Mutating a nanobody against kynurenine formamidase

The surface this nanobody covered lay on kynurenine formamidase from the Terrabacteria group. It comprised a loop-rich stretch bearing several prolines, and two helices whose acidic side chains sat near small residues. Both the structures and the outcomes here came from computation, not measurement, and real binding may differ.

The target sequence: MKVYDVSVPLRADMPTYAGEPGPQLDFPSRLSRGDAFTISTLSLGSHTGTHVDAPSHFLDGAPGVDNLPLDALVGPAYVAEFGGDTHITAADLDSMAIPGDCQRVLFKTRNGRFWDDSAFHTDFIALAPDAARSLADRGIRLVGIDYLSIEQFQASPHEVHETLLAGGVVILEGLDLRRVASGGYFLVCAPLNVVGAEGAPARTFLIDQNP

The starting nanobody: QVQLQESGGGLVQPGSSLRLSCAASGFKSDNGAMHWVRQAPGKGPEWVSIIFPASGVTNYATSVKGRFSISRDNPSKTLYLQMNSLRPEDSAVYYCARGAVVRRSGGKRILRIRYRGQGTQVTVSS

Predicted structure:
């Protein structure tokens, strides 16, 4: 059994969507200052690094992250490699070897090269709207992508997010899949259980039970 | 082949109750949100209610909150709308919908619908 941590590290200089401020640690008490213990306050956006989007991110009155179905977050998943230079289309999905009974698909793309860079890149690979519609129609319960958004930068309307979330598909963004080959794994995606939040950071693992 | 079929409408007096049903078939996904939408003569479509089947979360337009109740029988995938204390202004064709997006823009709801049925007429008059 091999466990891959497919989460990105949270640090102040990490890439953030559109260059928004990164996570901050504030230390009211530190052993290095002679205090009795070290403790910090962590401040970060709910969509920082590896994270999930809940339906309330785009759908008013919809469930938040605290109401996501747990059996969408944990279970068999397929890592699908995409080598193209443009957004993933429905036709691209048809040409991938995604199993017909797949419920969780994670897209490994050229985006992985961006994780070595503190700057936010706007030319990341995302889903085209027709791919989002296809995935929502297939009974997919979770879709993941290896950069900070599943949707093209500055898309208007936000059809990819809206289609997936209205279809009951959990969106998992900010994966680091560089060390993971395409194929089947067991996914564990663990978002913070923040009552009423529209998204949350998620520590995420892929388990290869037959290495 | 995706199909939605509404039923249960009729002519009733003010203060009456009706229960609408929507049969769904041909969908591979069991998890998508489902909606009721209504359209009165000469007016645009009005969003009424939403249910997310996996979580059971529901929400309602202000005009019907407290009087209407949306539910779904998950095994049969049948959507219901229980309408109590009906008023003349509730008269409309009622549609069930799936793949719909409801969002706010400039203080109003914008409604895009991917799948809906042919509707069922509800008429409330004395």

Residues are numbered sequentially along each chain, not by an antibody scheme. At the outset, the binder's CDR1 loop met the target backbone at Ala166, CDR2 rested around Pro63, and CDR3 arginines paired with Asp137 and Glu162. Each mutant was made from, and compared with, the baseline, meaning the best design up to that point.

1. Glycine in place of Tyr115, in CDR3, was predicted to be helpful and gave a new baseline. The tyrosine had only grazed target Asp137, and glycine made no lasting contact. Elsewhere, binder Val101 left Glu162 for a backbone hydrogen bond with Asp60, Ala100 reached Leu59, and Phe52 lost some packing. The benefit may have come from CDR3 resettling.

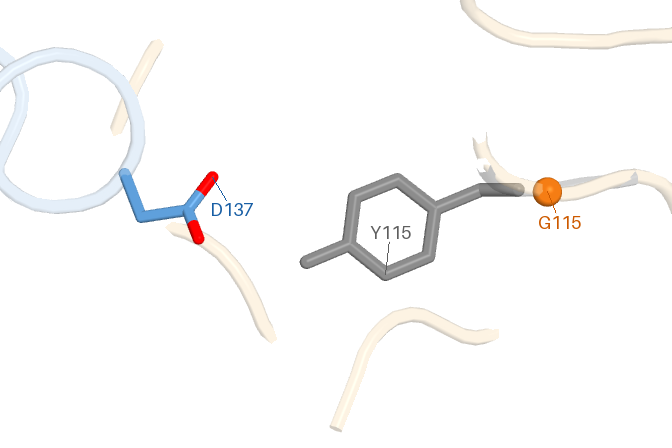
Glycine in place of Tyr115 near Asp137, with the old side chain gray, the new residue orange and the target blue. Throughout, dashed lines are the polar contacts of just the one model drawn; the text counts only contacts that most of the models share.

2. With isoleucine in place of Arg112, in CDR3, predicted affinity fell sharply. The arginine had formed salt bridges with target Glu159 and Glu162 and a hydrogen bond to Thr163. Isoleucine could offer this acidic helix neither, probably explaining why the mutant had no reliable placement.

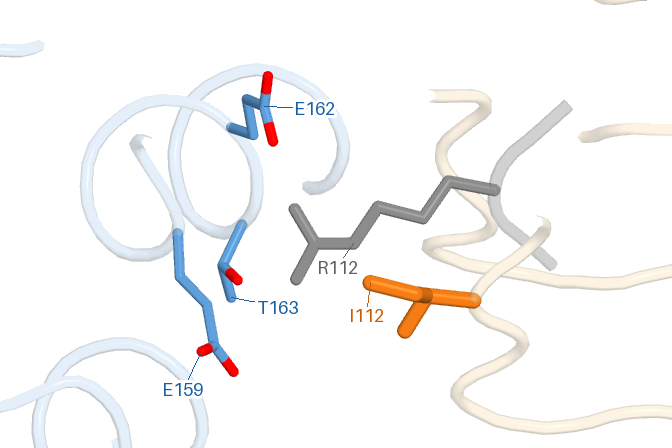
Isoleucine in place of Arg112, with target Glu159, Glu162 and Thr163.

3. Serine in place of Ala33, in CDR1, scored far below the baseline. Alanine had bonded backbone to backbone with target Ala166, whereas the mutant's position was uncertain. Serine has the same backbone groups, so its hydroxyl may have been hard to accommodate at such close range.

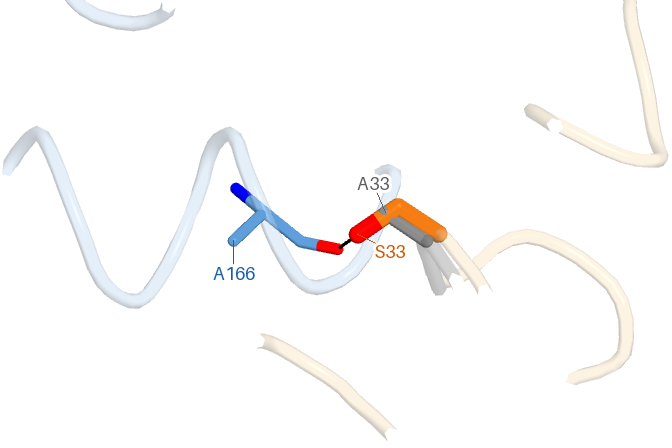
Serine in place of Ala33, beside target Ala166.

4. Glutamine in place of Arg103, in CDR3, was strongly disfavored by the calculation. Arginine had made a salt bridge with target Asp60, and no convincing complex emerged for the mutant. A neutral amide was presumably a poor substitute for positive charge here.

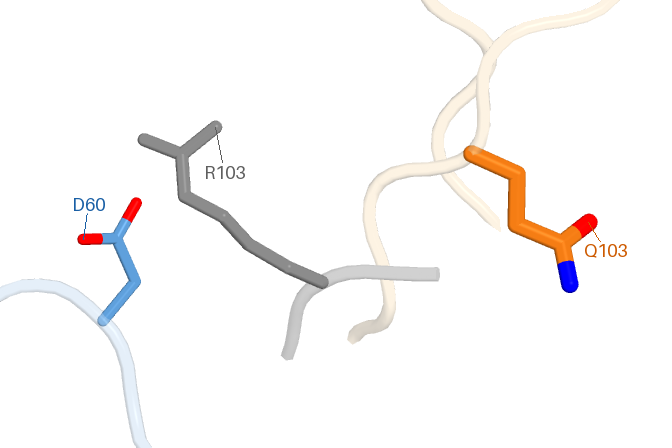
Glutamine in place of Arg103, overlaid on the earlier pose near target Asp60.

5. Threonine in place of Ser29, in CDR1, was predicted to be very harmful. Serine had merely brushed target Ala136, Asp137, Gly139 and Gly167, yet an added methyl group left the binding mode unresolved. Those light contacts did not explain the loss.

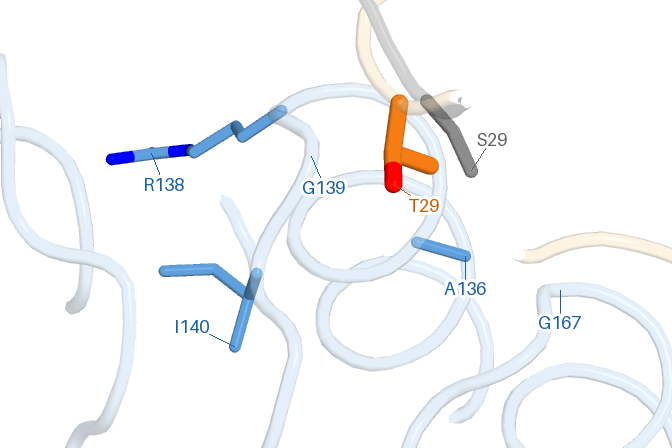
Threonine in place of Ser29, overlaid on the earlier pose near target Ala136, Gly139 and Gly167.

6. One mutant combined threonine in place of Lys28, tyrosines in place of Phe52 and Val57, and alanine in place of Val101, and its predicted affinity was much lower. In the baseline, Lys28 had skimmed the target around Arg138, both CDR2 residues had leaned on Pro63, and Val101 had held Asp60. With all three loops altered and no trustworthy pose, no single mutation could be blamed.

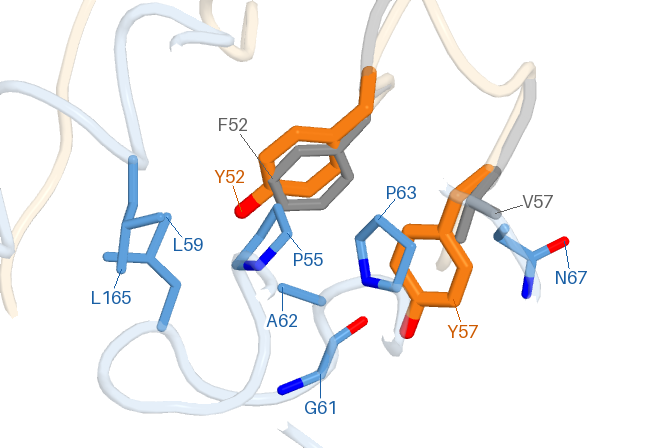
Tyrosines in place of Phe52 and Val57, overlaid on the earlier pose near target Pro55, Pro63 and Asn67.

7. With tyrosine in place of Val57 alone, predicted affinity rose, and the mutation was kept. This CDR2 ring retained valine's contacts with target Pro63 and Asn67, added Ala62, and hydrogen-bonded to the Gly61 backbone. CDR1 gained bonds to Gly139 and Gly167, while binder Val101 released Asp60. A ring tipped with a hydroxyl seemed to suit a loop offering both proline and accessible backbone.

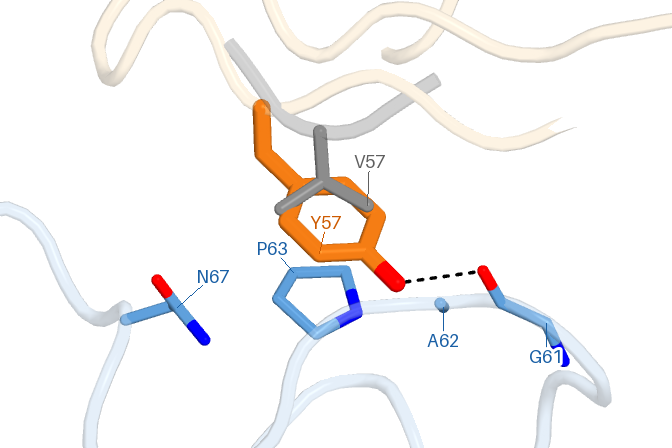
Tyrosine in place of Val57, with target Gly61, Ala62, Pro63 and Asn67.

8. Tryptophan in place of Phe52, in CDR2, scored far below the baseline. The larger ring stayed on target Pro55, Ala62 and Pro63, left Gly168, and reached Leu59, Leu165 and Ala166. Although CDR3 also gained contacts, binder Asn31, Gly32 and Tyr57 lost their hydrogen bonds. In this setting, the extra bulk may have shifted the binder unfavorably.

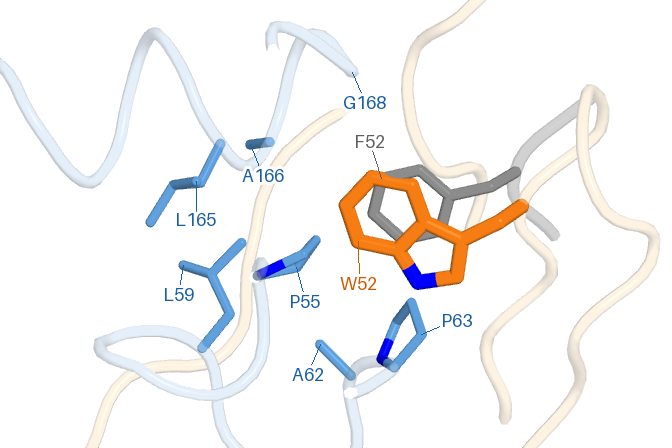
Tryptophan in place of Phe52, among target Pro55, Leu59, Pro63 and Leu165.

9. Glycine in place of Ser29, threonine in place of Ala33, arginine in place of Ser55 and phenylalanine in place of Tyr57 were together heavily disfavored by the calculation. The serines had made only glancing contact, while Ala33 and Tyr57 had bonded to target Ala166 and Gly61. The mutant could not be placed with confidence. Crowding at 33 or the missing hydroxyl at 57 may have contributed, but neither was isolated.

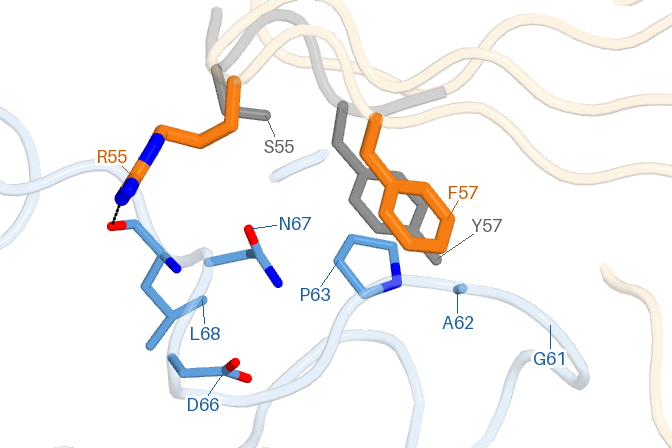
Phenylalanine in place of Tyr57 and arginine in place of Ser55, near target Gly61, Pro63 and Asn67.

10. With tyrosine in place of Gly32, in CDR1, predicted affinity fell steeply. Glycine had shared a backbone hydrogen bond with target Gly167, and the mutant had no dependable pose. That close approach probably left little room for a ring.

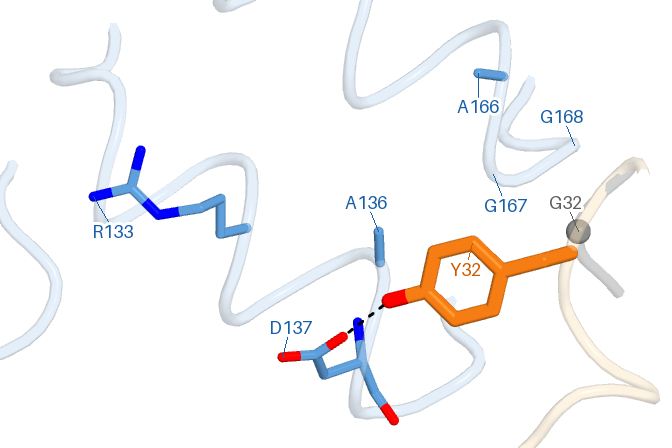
Tyrosine in place of Gly32, near target Ala136, Asp137 and Gly167.

11. Glycine in place of Phe52 was predicted to be severely harmful. The phenyl ring had covered target Pro55, Ala62, Pro63 and Gly168, and without it the arrangement of the complex became doubtful. This nonpolar patch apparently needed a substantial side chain.

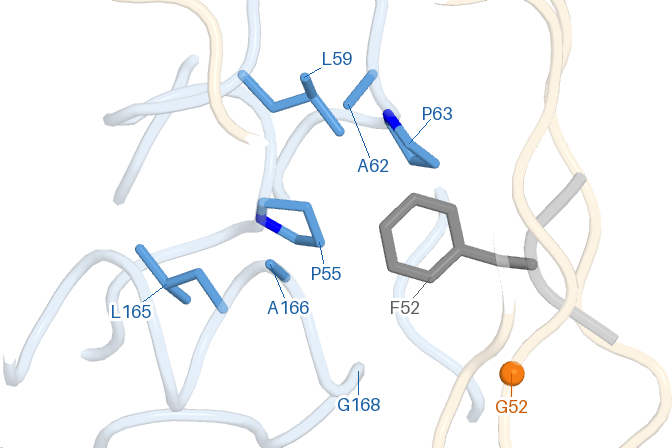
Glycine in place of Phe52, facing target Pro55, Ala62, Pro63 and Gly168.

12. Tyrosine in place of Ser55, in CDR2, scored above the baseline and was carried forward. Serine had scarcely reached target Asn67, but tyrosine spread across Pro55, Pro63, Asn67, Leu68 and Pro69. Aromatic rings pack well against prolines, a likely source of the gain. Meanwhile, CDR3 added contacts with Asp60 and Glu162, and CDR1 lost its bonds to Gly139 and Gly167.

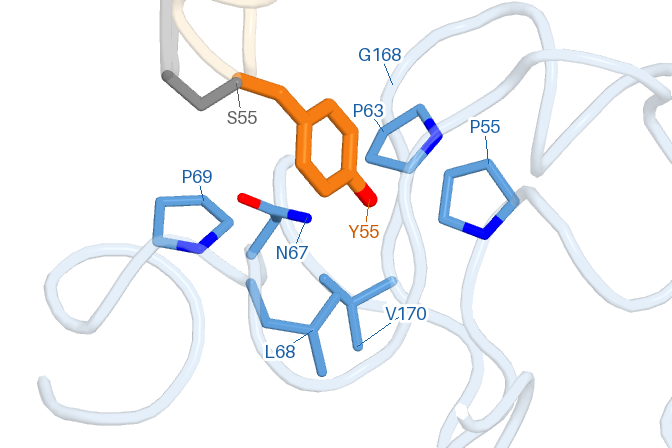
Tyrosine in place of Ser55, with target Pro55, Pro63, Asn67, Leu68 and Pro69.

13. Histidine in place of Gly99, in CDR3, gave much lower predicted affinity. Like glycine, it hardly touched target Ala166, while binder Val101 lost its bond to Asp60, and Val102 and Arg103 lost packing. Here the side chain seemed to disturb the loop without finding a partner.

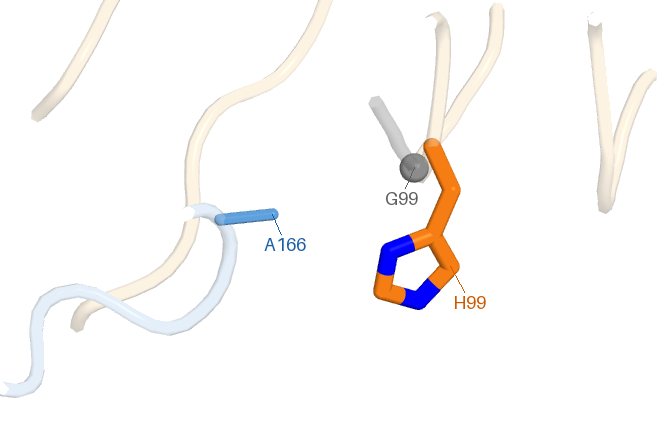
Histidine in place of Gly99, near target Ala166.

14. Tryptophan in place of Phe52, histidine in place of Gly99, lysine in place of Arg103 and tyrosine in place of Gly115 were together favored by the calculation, and all entered the baseline. Trp52 kept target Pro55, Pro63 and Gly168 but not Ala166, and His99 now lay against Ala136 and Gly167. Lys103 paired with Glu162 instead of Asp60, and Tyr115 hydrogen-bonded to Asp137, though binder Ala33 and Val101 lost their backbone bonds. Since Trp52 and His99 had each scored poorly alone, the mutations appeared to depend on their surroundings, perhaps on one another.

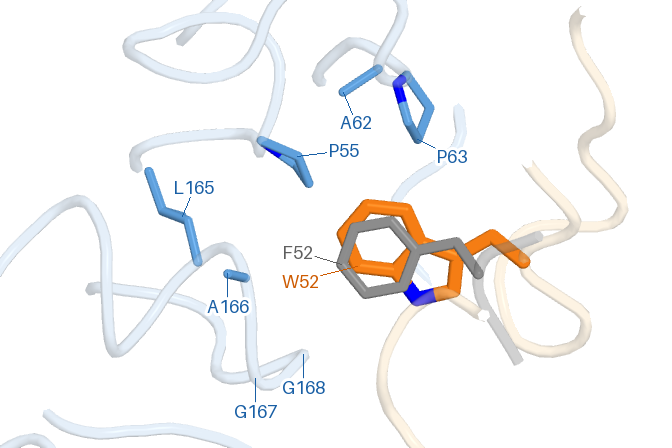
Tryptophan in place of Phe52, with target Pro55, Pro63 and Gly168.

15. With glycine back in place of His99, predicted affinity fell, so histidine stayed. The packing against target Ala136 and Gly167 vanished, as did the bond from binder Tyr115 to Asp137, despite new contacts by Asn31 and Lys103. Histidine thus contributed in this background, plausibly because it could now reach the target.

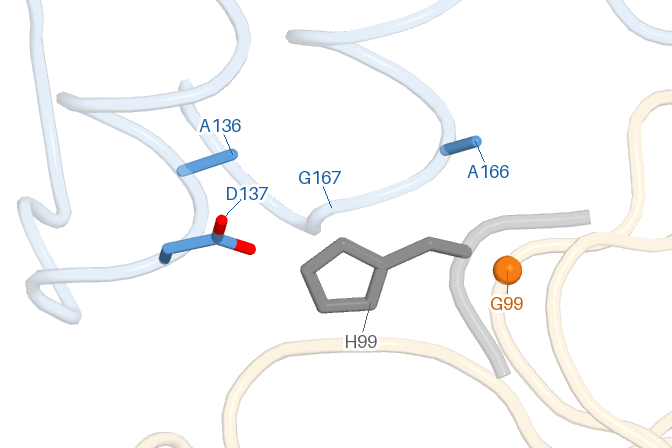
Glycine in place of His99, near target Ala136, Asp137 and Gly167.

16. Tyrosine in place of Asn31, in CDR1, was predicted to be harmless, scoring about level with the baseline, which was retained. Both residues rested on target Arg141, and a hydrogen bond to the Gly139 backbone gave way to one with target Gln103, apparently an even trade.

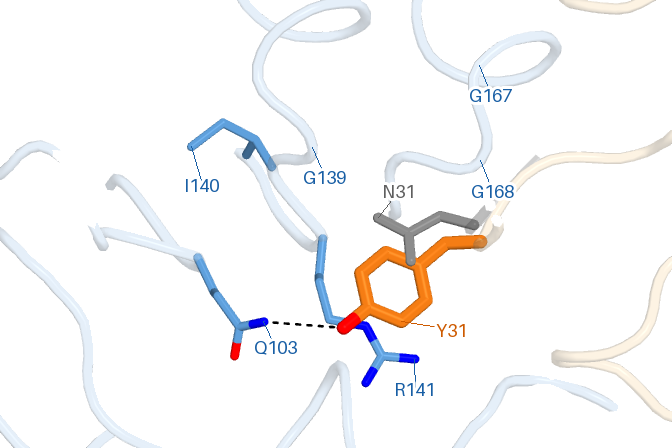
Tyrosine in place of Asn31, with target Gln103, Gly139 and Arg141.

17. Arginine in place of Tyr115 scored far below the baseline. Tyrosine had hydrogen-bonded to target Asp137, which arginine only brushed despite its complementary charge. Binder Lys28 also lost Arg138, and His99 lost Ala136, suggesting that in this setting the ring had helped seat other residues.

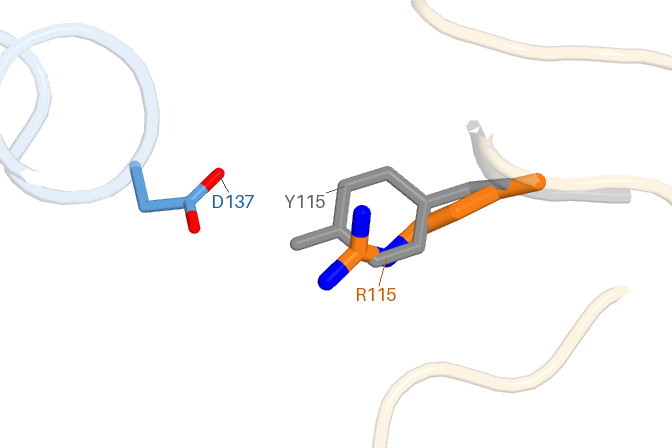
Arginine in place of Tyr115, beside target Asp137.

The best design overall was mutant 14, whose predicted affinity was far higher than the starting nanobody's and whose interface was modelled with confidence. It carried Trp52, Tyr55, Tyr57, His99 and Lys103, with the original Tyr115 restored.

Its sequence: QVQLQESGGGLVQPGSSLRLSCAASGFKSDNGAMHWVRQAPGKGPEWVSIIWPAYGYTNYATSVKGRFSISRDNPSKTLYLQMNSLRPEDSAVYYCARHAVVKRSGGKRILRIRYRGQGTQVTVSS

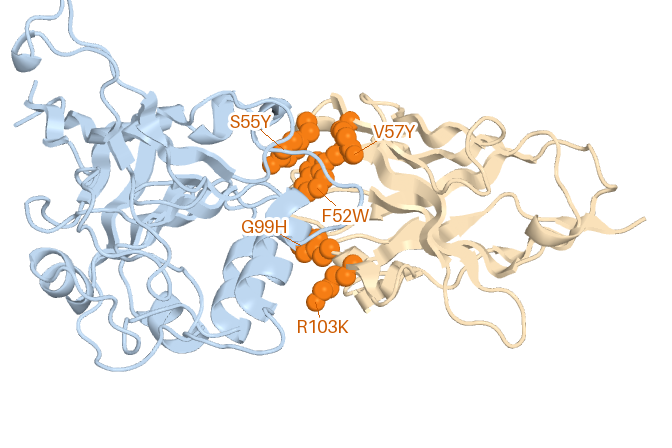
The whole final complex, with the target pale blue, the binder pale orange and side chains that differ from the start as orange spheres.

So what did this target want? The predictions favored aromatic CDR2 side chains over its prolines: phenylalanine or, in suitable company, tryptophan at binder position 52, and tyrosines at 55 and 57, the latter bonding to the target's Gly61 backbone.

They also favored a positively charged CDR3. Binder Lys103 and Arg112 met target Glu162, Arg104 and Arg109 met Asp60, and Arg114 met Asp137, although only positions 103 and 112 were tested. His99 and Tyr115 were favored once they engaged the helix bearing Ala136 and Asp137.

The calculation argued against neutral residues at 103 and 112, removing the ring at 52, arginine at 115, and enlarging the small CDR1 residues at 29, 32 and 33, while position 31 tolerated a ring. Added bulk was favored where it found a partner and the neighboring loops could accommodate it.